The starting design is an 88-residue minibinder that lays a helix and the edge of a β-sheet against its target, a head decoration protein from Vallitalea. All structures and outcomes here are computed, not measured: each effect comes from comparing predicted interfaces.

Target sequence: MINLHNTIGEFVPDKLIADTQIPIRLEGIVLEKGQSVLKRGTLLGRKESDGLYKIVNKASSDGSQKPICVLTDDVDTGDDSAVKDVRTTAYLSGVFNQNALIIEGNGEPVDFKEELRDRSIYLENTK

Starting binder sequence: GVTITVTGPDPDEEIRRHVEKAFEELRKLIKEGRATFETILRVVEDIMKFLVKKYPNFTLELPITDDGKITIRIENPDTGAVYEFIYN

Backbone model:
Amino acid sequence: MINLHNTIGEFVPDKLIADTQIPIRLEGIVLEKGQSVLKRGTLLGRKESDGLYKIVNKASSDGSQKPICVLTDDVDTGDDSAVKDVRTTAYLSGVFNQNALIIEGNGEPVDFKEELRDRSIYLENTK
Amino acid sequence: GVTITVTGPDPDEEIRRHVEKAFEELRKLIKEGRATFETILRVVEDIMKFLVKKYPNFTLELPITDDGKITIRIENPDTGAVYEFIYN
Repeated sequence: MINLHNTIGEFVPDKLIADTQIPIRLEGIVLEKGQSVLKRGTLLGRKESDGLYKIVNKASSDGSQKPICVLTDDVDTGDDSAVKDVRTTAYLSGVFNQNALIIEGNGEPVDFKEELRDRSIYLENTK
Repeated sequence: GVTITVTGPDPDEEIRRHVEKAFEELRKLIKEGRATFETILRVVEDIMKFLVKKYPNFTLELPITDDGKITIRIENPDTGAVYEFIYN
């Protein structure tokens, strides 16, 4: 067990955040309803038509196929009967464990490494 | 020491109180030797979750450095309000 409780500013890696060398930036977003429970670490893209955020899927064509941020918390967006989009927060920058990131459909989060780097989102391979 | 500042033309009083209360709790955690990166991040994320219910465009920067300095900057780009917490 690492004893980090007595040191101000000492980094303890969690499952998702790998490093603090790059400033962590957060912004408020609105998740589209009906995506079920989205987990912390989900890569999100933004729909061109209405600006709502969806889990990244390479097969999408509405703009959400391109990741732009990382979900901060587990969020229940509801099922097919959901009526309300969900306000939450997302990380716009930082250094993240690629093994804790999540996309939908085919492929892996690391496939977006170059696109994410252009947005100051850096991936590391940590346990 | 800790410096807490709030600047801006017309801050929402409910938001100001919420942020200042959260920053004061963070000050107490630091004083008691109980502040870690994880607890600091949780405090600021809870602030942001409160803020985005009313103003979805709030942004936050959290540059924690190896020298133990903590800077938290929360900005509402719609109003120009800025909330800062600085620990050296």

The binder's second strand pairs with a target strand, with backbone hydrogen bonds running from binder Leu60 and Leu62 to target Leu26 and Ile24. Along the binder's second helix, Phe37 rests among target Phe11, Ile17, Thr20 and Ile24. Binder Glu45 hydrogen-bonds to target Tyr91 but lies near the like-charged Asp73, which forms a salt bridge with binder Lys49. Binder Met48 and Val52 cover the area around target Glu27 and Gly28. Each mutant is compared with the parent, meaning the best design so far.

What does M48R do in the binder's second helix? Predicted affinity falls steeply, and the parent stays. Met48 lies against target Glu27, so arginine might seem to offer a salt bridge, yet the mutant cannot be placed reliably on the target. The site may need a flexible, nonpolar side chain and leave too little room or water for a charged one.

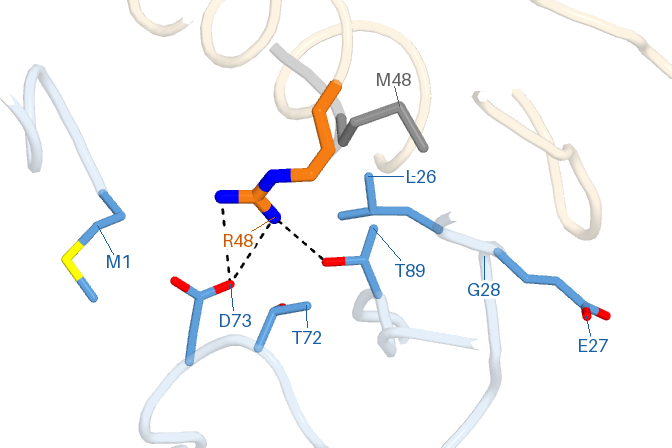
M48R near target Leu26, Glu27 and Asp73, with the old side chain gray, the new one orange and target residues blue. Throughout, dashed lines are the polar contacts of just the one model drawn; the text goes by what most predictions agree on, which may be fewer bonds.

How does I30D, in the first helix, compare? It scores below the parent and is dropped. Ile30 only grazes target Ile8, and the aspartate mutant has no dependable docked position. With so little direct contact at stake, a plausible cause is that a charged, helix-disfavoring residue disturbs the binder's own packing.

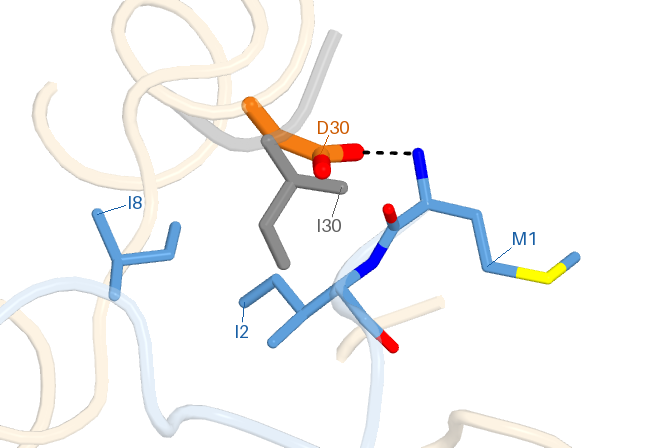
I30D with target Met1, Ile2 and Ile8.

What happens when L60V shortens a side chain on the pairing strand? The replacement is predicted to be neutral and is not kept. Like leucine, valine makes the backbone hydrogen bond to target Leu26 and nestles against that residue. A smaller, strand-friendly hydrophobic group seems sufficient in this parent.

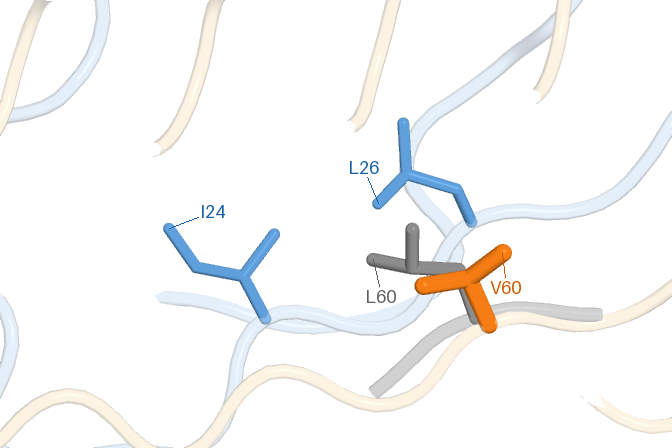
L60V beside target Ile24 and Leu26.

What is the effect of R34A+L41A+I70E? This mutant underperforms badly in silico and is discarded. In the parent, loop residue Arg34 has no lasting target contact, Leu41 on the second helix brushes target Ile17 and Tyr91, and Ile70 on the third strand leans on target Ile8. No trustworthy complex emerges afterward. Trimming one hydrophobic side chain and charging another could undermine the interface or the fold, but the effects cannot be separated.

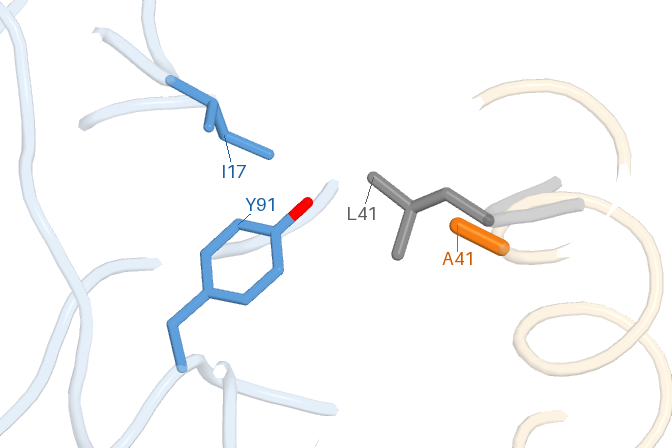
L41A, overlaid on the parent's pose, with target Ile17 and Tyr91.

What about R34L alone? Predicted affinity is essentially unchanged, so arginine stays. Neither side chain engages the target steadily from this loop. That suggests the loss of arginine was not the main problem in the preceding mutant.

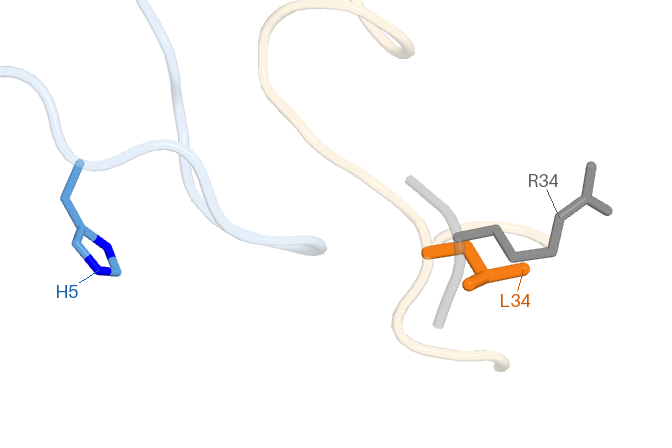
R34L near target His5.

How does T36H, in the same loop, fare? It scores level with the parent and is not adopted. Threonine lightly touches target Leu4, while histidine, in a shifted pose, skims target Thr7, Gly9 and Glu10. Trading one glancing contact for others apparently buries too little surface to matter.

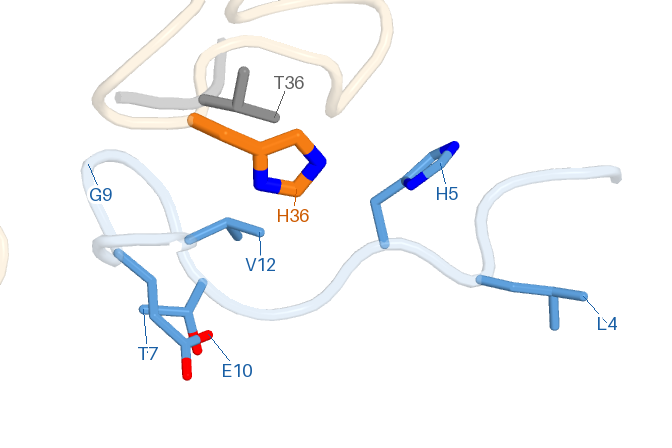
T36H among target Leu4, Thr7, Gly9 and Glu10.

What follows from I30L in the first helix? Predicted affinity holds steady, and isoleucine is retained. The binder shifts, and its faint contact with target Ile8 disappears at no evident cost. Since leucine is tolerated where aspartate is not, hydrophobic character probably matters more here than touching the target.

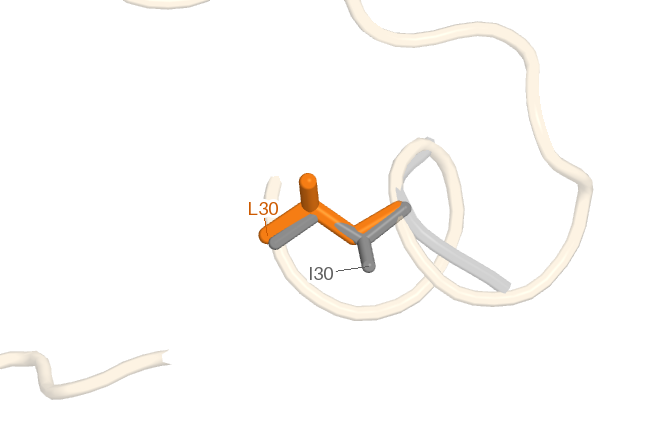
I30L, with the old binder laid onto the new pose and no target residue close enough to draw.

What does T59V do on the second strand? It is predicted to be neutral, leaving the parent in place. Valine has nearly the shape of threonine and likewise sits against target Glu27, so the hydroxyl seems dispensable. The pose moves, and binder Lys53 gives up a backbone hydrogen bond to target Arg87 without a net penalty.

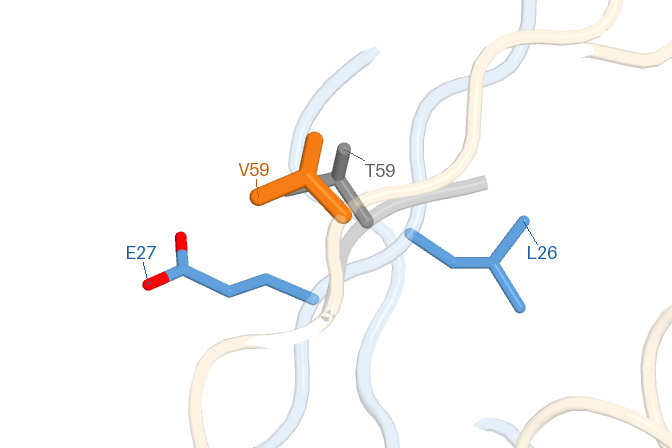
T59V next to target Leu26 and Glu27.

What comes of removing an aromatic ring from the second helix with F37V? The mutant performs about as well as the parent in silico and is not carried forward. Phenylalanine reaches target Phe11, Ile17, Thr20 and Ile24, whereas valine reaches only Thr20. As the binder resettles, its Glu45 gains a salt bridge to target Arg40 and its Met48 leaves target Glu27. The new charge pair may offset the lost packing.

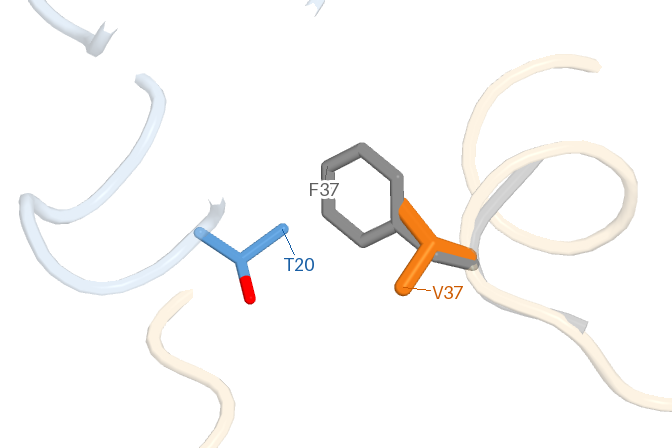
F37V and target Thr20, with the old binder laid onto the new pose.

How does F37L+T39N+I64M compare? Predicted affinity rises, and this mutant becomes the parent. Leu37 fits against target Ile17 and Thr20, and Met64 on the second strand meets target Thr20, where isoleucine had met Gly9. Helix position 39 makes no steady target contact before or after.

In the shifted pose, binder Glu45 pairs with target Arg40 and no longer crowds Asp73, while binder Leu62 closes onto target Ile24. Binder Met48 and Lys49 lose their packing against target Glu27 and Asp73, respectively. Better charge pairing with continued hydrophobic cover could explain the gain, though no single replacement can take the credit.

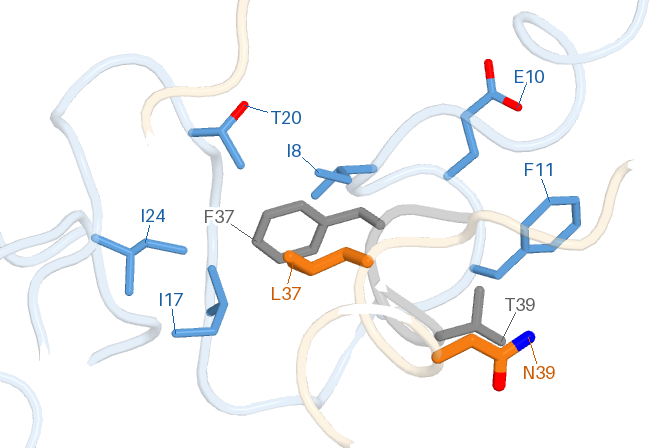
F37L and T39N with target Phe11, Ile17, Thr20 and Ile24.

What does R34K+F58W+T59S do to this new parent? Predicted affinity stays about the same, and none of the replacements is kept. Lys34 just reaches target Ile8. Loop residue Trp58 makes a backbone hydrogen bond to target Gly28, which this parent's phenylalanine only brushes, and Ser59 preserves the contact with target Glu27. Binder Met48 also returns to that glutamate, while binder Val52 trades target Arg87 for Thr88. Added contacts in a model need not add up to an advantage.

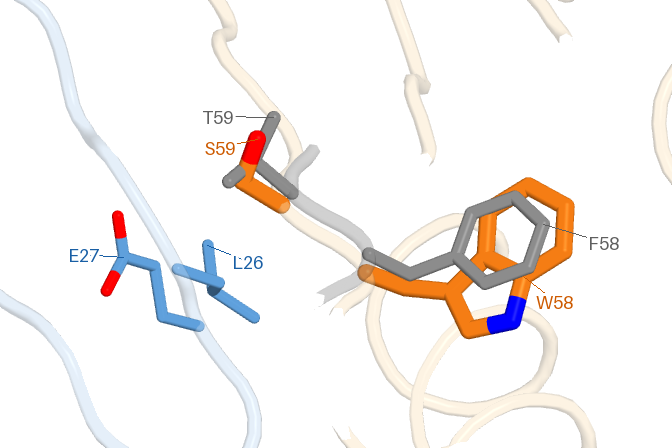
F58W and T59S beside target Leu26 and Glu27.

What results from L62E+M64R+G68A? The combination is predicted to be strongly deleterious and is set aside. Leu62 had both hydrogen-bonded to and lain against target Ile24, Met64 had covered target Thr20, and Gly68 on the third strand had no stable target partner. The mutant's placement is uncertain. Putting charges at two nonpolar contact positions is a likely cause, although replacing the glycine could also strain the fold.

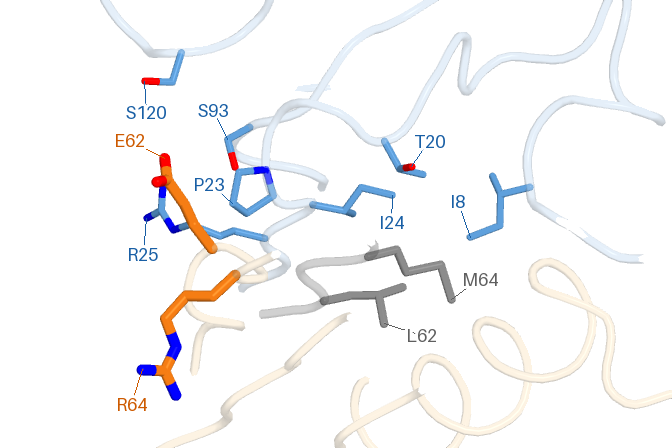
L62E and M64R, overlaid on the parent's pose, near target Thr20, Pro23 and Ile24.

How does the binder respond to E45W+T59V+Y87T? It scores far below the parent, which is retained. No convincing docked arrangement remains. Tryptophan cannot reproduce Glu45's salt bridge to target Arg40 and is unlikely to preserve its hydrogen bond to target Tyr91. That makes it the leading suspect, since T59V, against target Glu27, was neutral earlier. However, binder Tyr87 on the fourth strand, though it has no steady target contact, may support the fold.

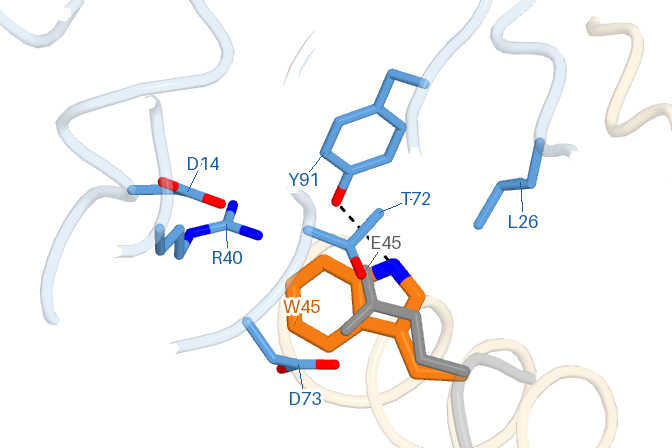
E45W among target Arg40, Thr72, Asp73 and Tyr91.

What happens when L60I moves a side-chain branch on the pairing strand? Predicted affinity is much lower, so leucine stays. Leu60 supplies a backbone hydrogen bond and close packing to target Leu26, whereas the isoleucine mutant finds no reliable position. Branching next to the backbone cannot be the whole reason, because valine was tolerated in the starting design. The present pose may be more sensitive to shape, but the contacts do not settle this.

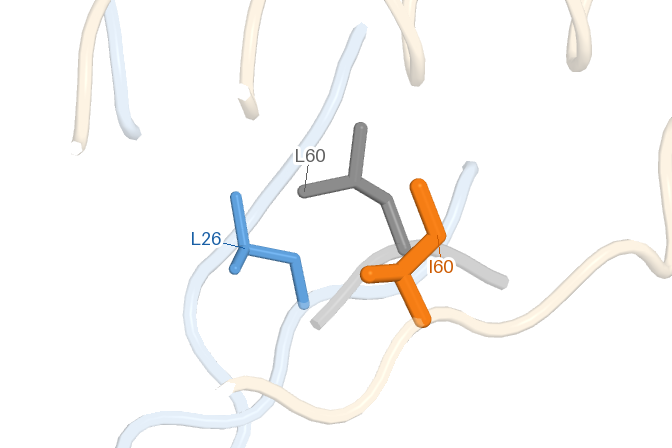
L60I opposite target Leu26.

And L60W, at the same position? Predicted affinity falls sharply, and the replacement is rejected. Leucine's defined fit against target Leu26 again gives way to an uncertain complex. The large indole ring may be hard to accommodate while the two strands stay close enough to hydrogen-bond.

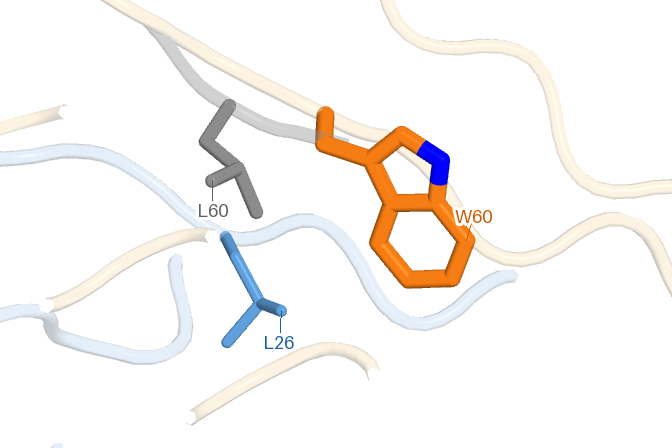
L60W opposite target Leu26.

What is the effect of P63N, farther along that strand? The mutant outperforms the parent by a wide margin in silico and takes its place. Proline sits snugly against target Pro23, and asparagine hardly reaches it, but elsewhere binder Leu41 now presses on target Ile17 and binder Met48 regains target Glu27. The benefit therefore looks indirect. Proline restricts the backbone and lacks an amide hydrogen, so removing it may regularize the strand and let the helix seat more fully.

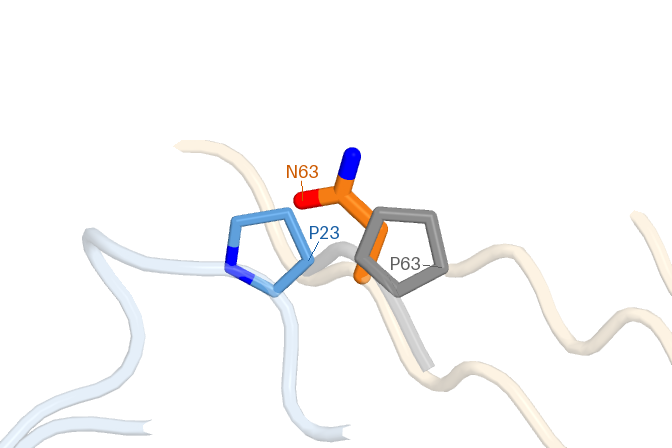
P63N next to target Pro23.

What does a charge at the start of the second helix, L37E, bring? Predicted affinity is lower, and leucine is kept. Glutamate forms a salt bridge with target Lys15 and a hydrogen bond to Thr20, which it still lies against, but it loses leucine's contact with target Ile17. Binder Met48 adds target Thr89, and binder Val52 exchanges target Gly28 for Thr88. The new polar bonds probably fail to repay the lost hydrophobic contact and the cost of stripping water from a carboxylate.

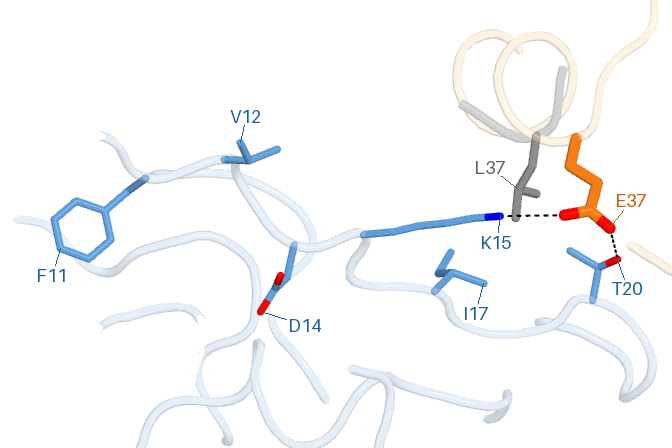
L37E with target Lys15, Ile17 and Thr20.

How does A35L+K49R+L60F fare? It scores far below the parent and is not kept. Locally, little changes: loop position 35 still has no steady target contact, Arg49 maintains the salt bridge to target Asp73, and Phe60 keeps the hydrogen bond and packing with target Leu26. However, binder Leu41 and Met48 lose their hold on target Ile17 and Glu27. A bulkier residue 60 might displace the helix, consistent with the tryptophan result, but the other replacements may contribute.

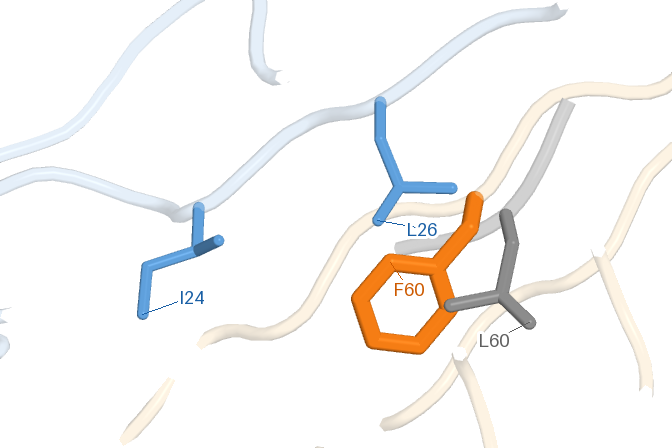
L60F beside target Ile24 and Leu26.

The best design overall carries F37L+T39N+P63N+I64M. It scores far above the starting design, and its interface is predicted with confidence.

Its sequence is: GVTITVTGPDPDEEIRRHVEKAFEELRKLIKEGRATLENILRVVEDIMKFLVKKYPNFTLELNMTDDGKITIRIENPDTGAVYEFIYN

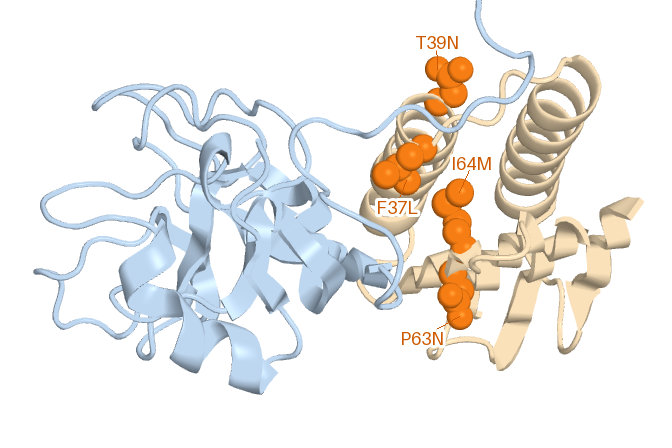
The whole final complex, with the target pale blue, the binder pale orange and side chains that differ from the start as orange spheres.

Against this target, the predictions favor a binder that pairs a strand with target Ile24 to Leu26 and sets a helix alongside it. On the binder's strand, Leu60 and Leu62 combine backbone hydrogen bonds with nonpolar packing, Met64 covers target Thr20, and position 63 does much better with asparagine than with proline. On the helix, the favored pattern has medium-sized hydrophobic side chains: Leu37 and Leu41 around target Ile17, Met48 over target Leu26 and Glu27, and Val52 by target Gly28, Arg87 and Thr89. Among them sit two matched charges, an acid at binder position 45 for target Arg40 and Tyr91, and a base at 49 for target Asp73.

The predictions disfavor the charges tried at binder positions 30, 37 and 48, even where an opposite charge is nearby, as well as isoleucine or tryptophan at 60. Combined mutants also caution, less conclusively, against charges at 62, 64 and 70, tryptophan at 45 and phenylalanine at 60. Binder positions 34, 36 and 59 appear more forgiving, accepting modest replacements with little change in predicted affinity.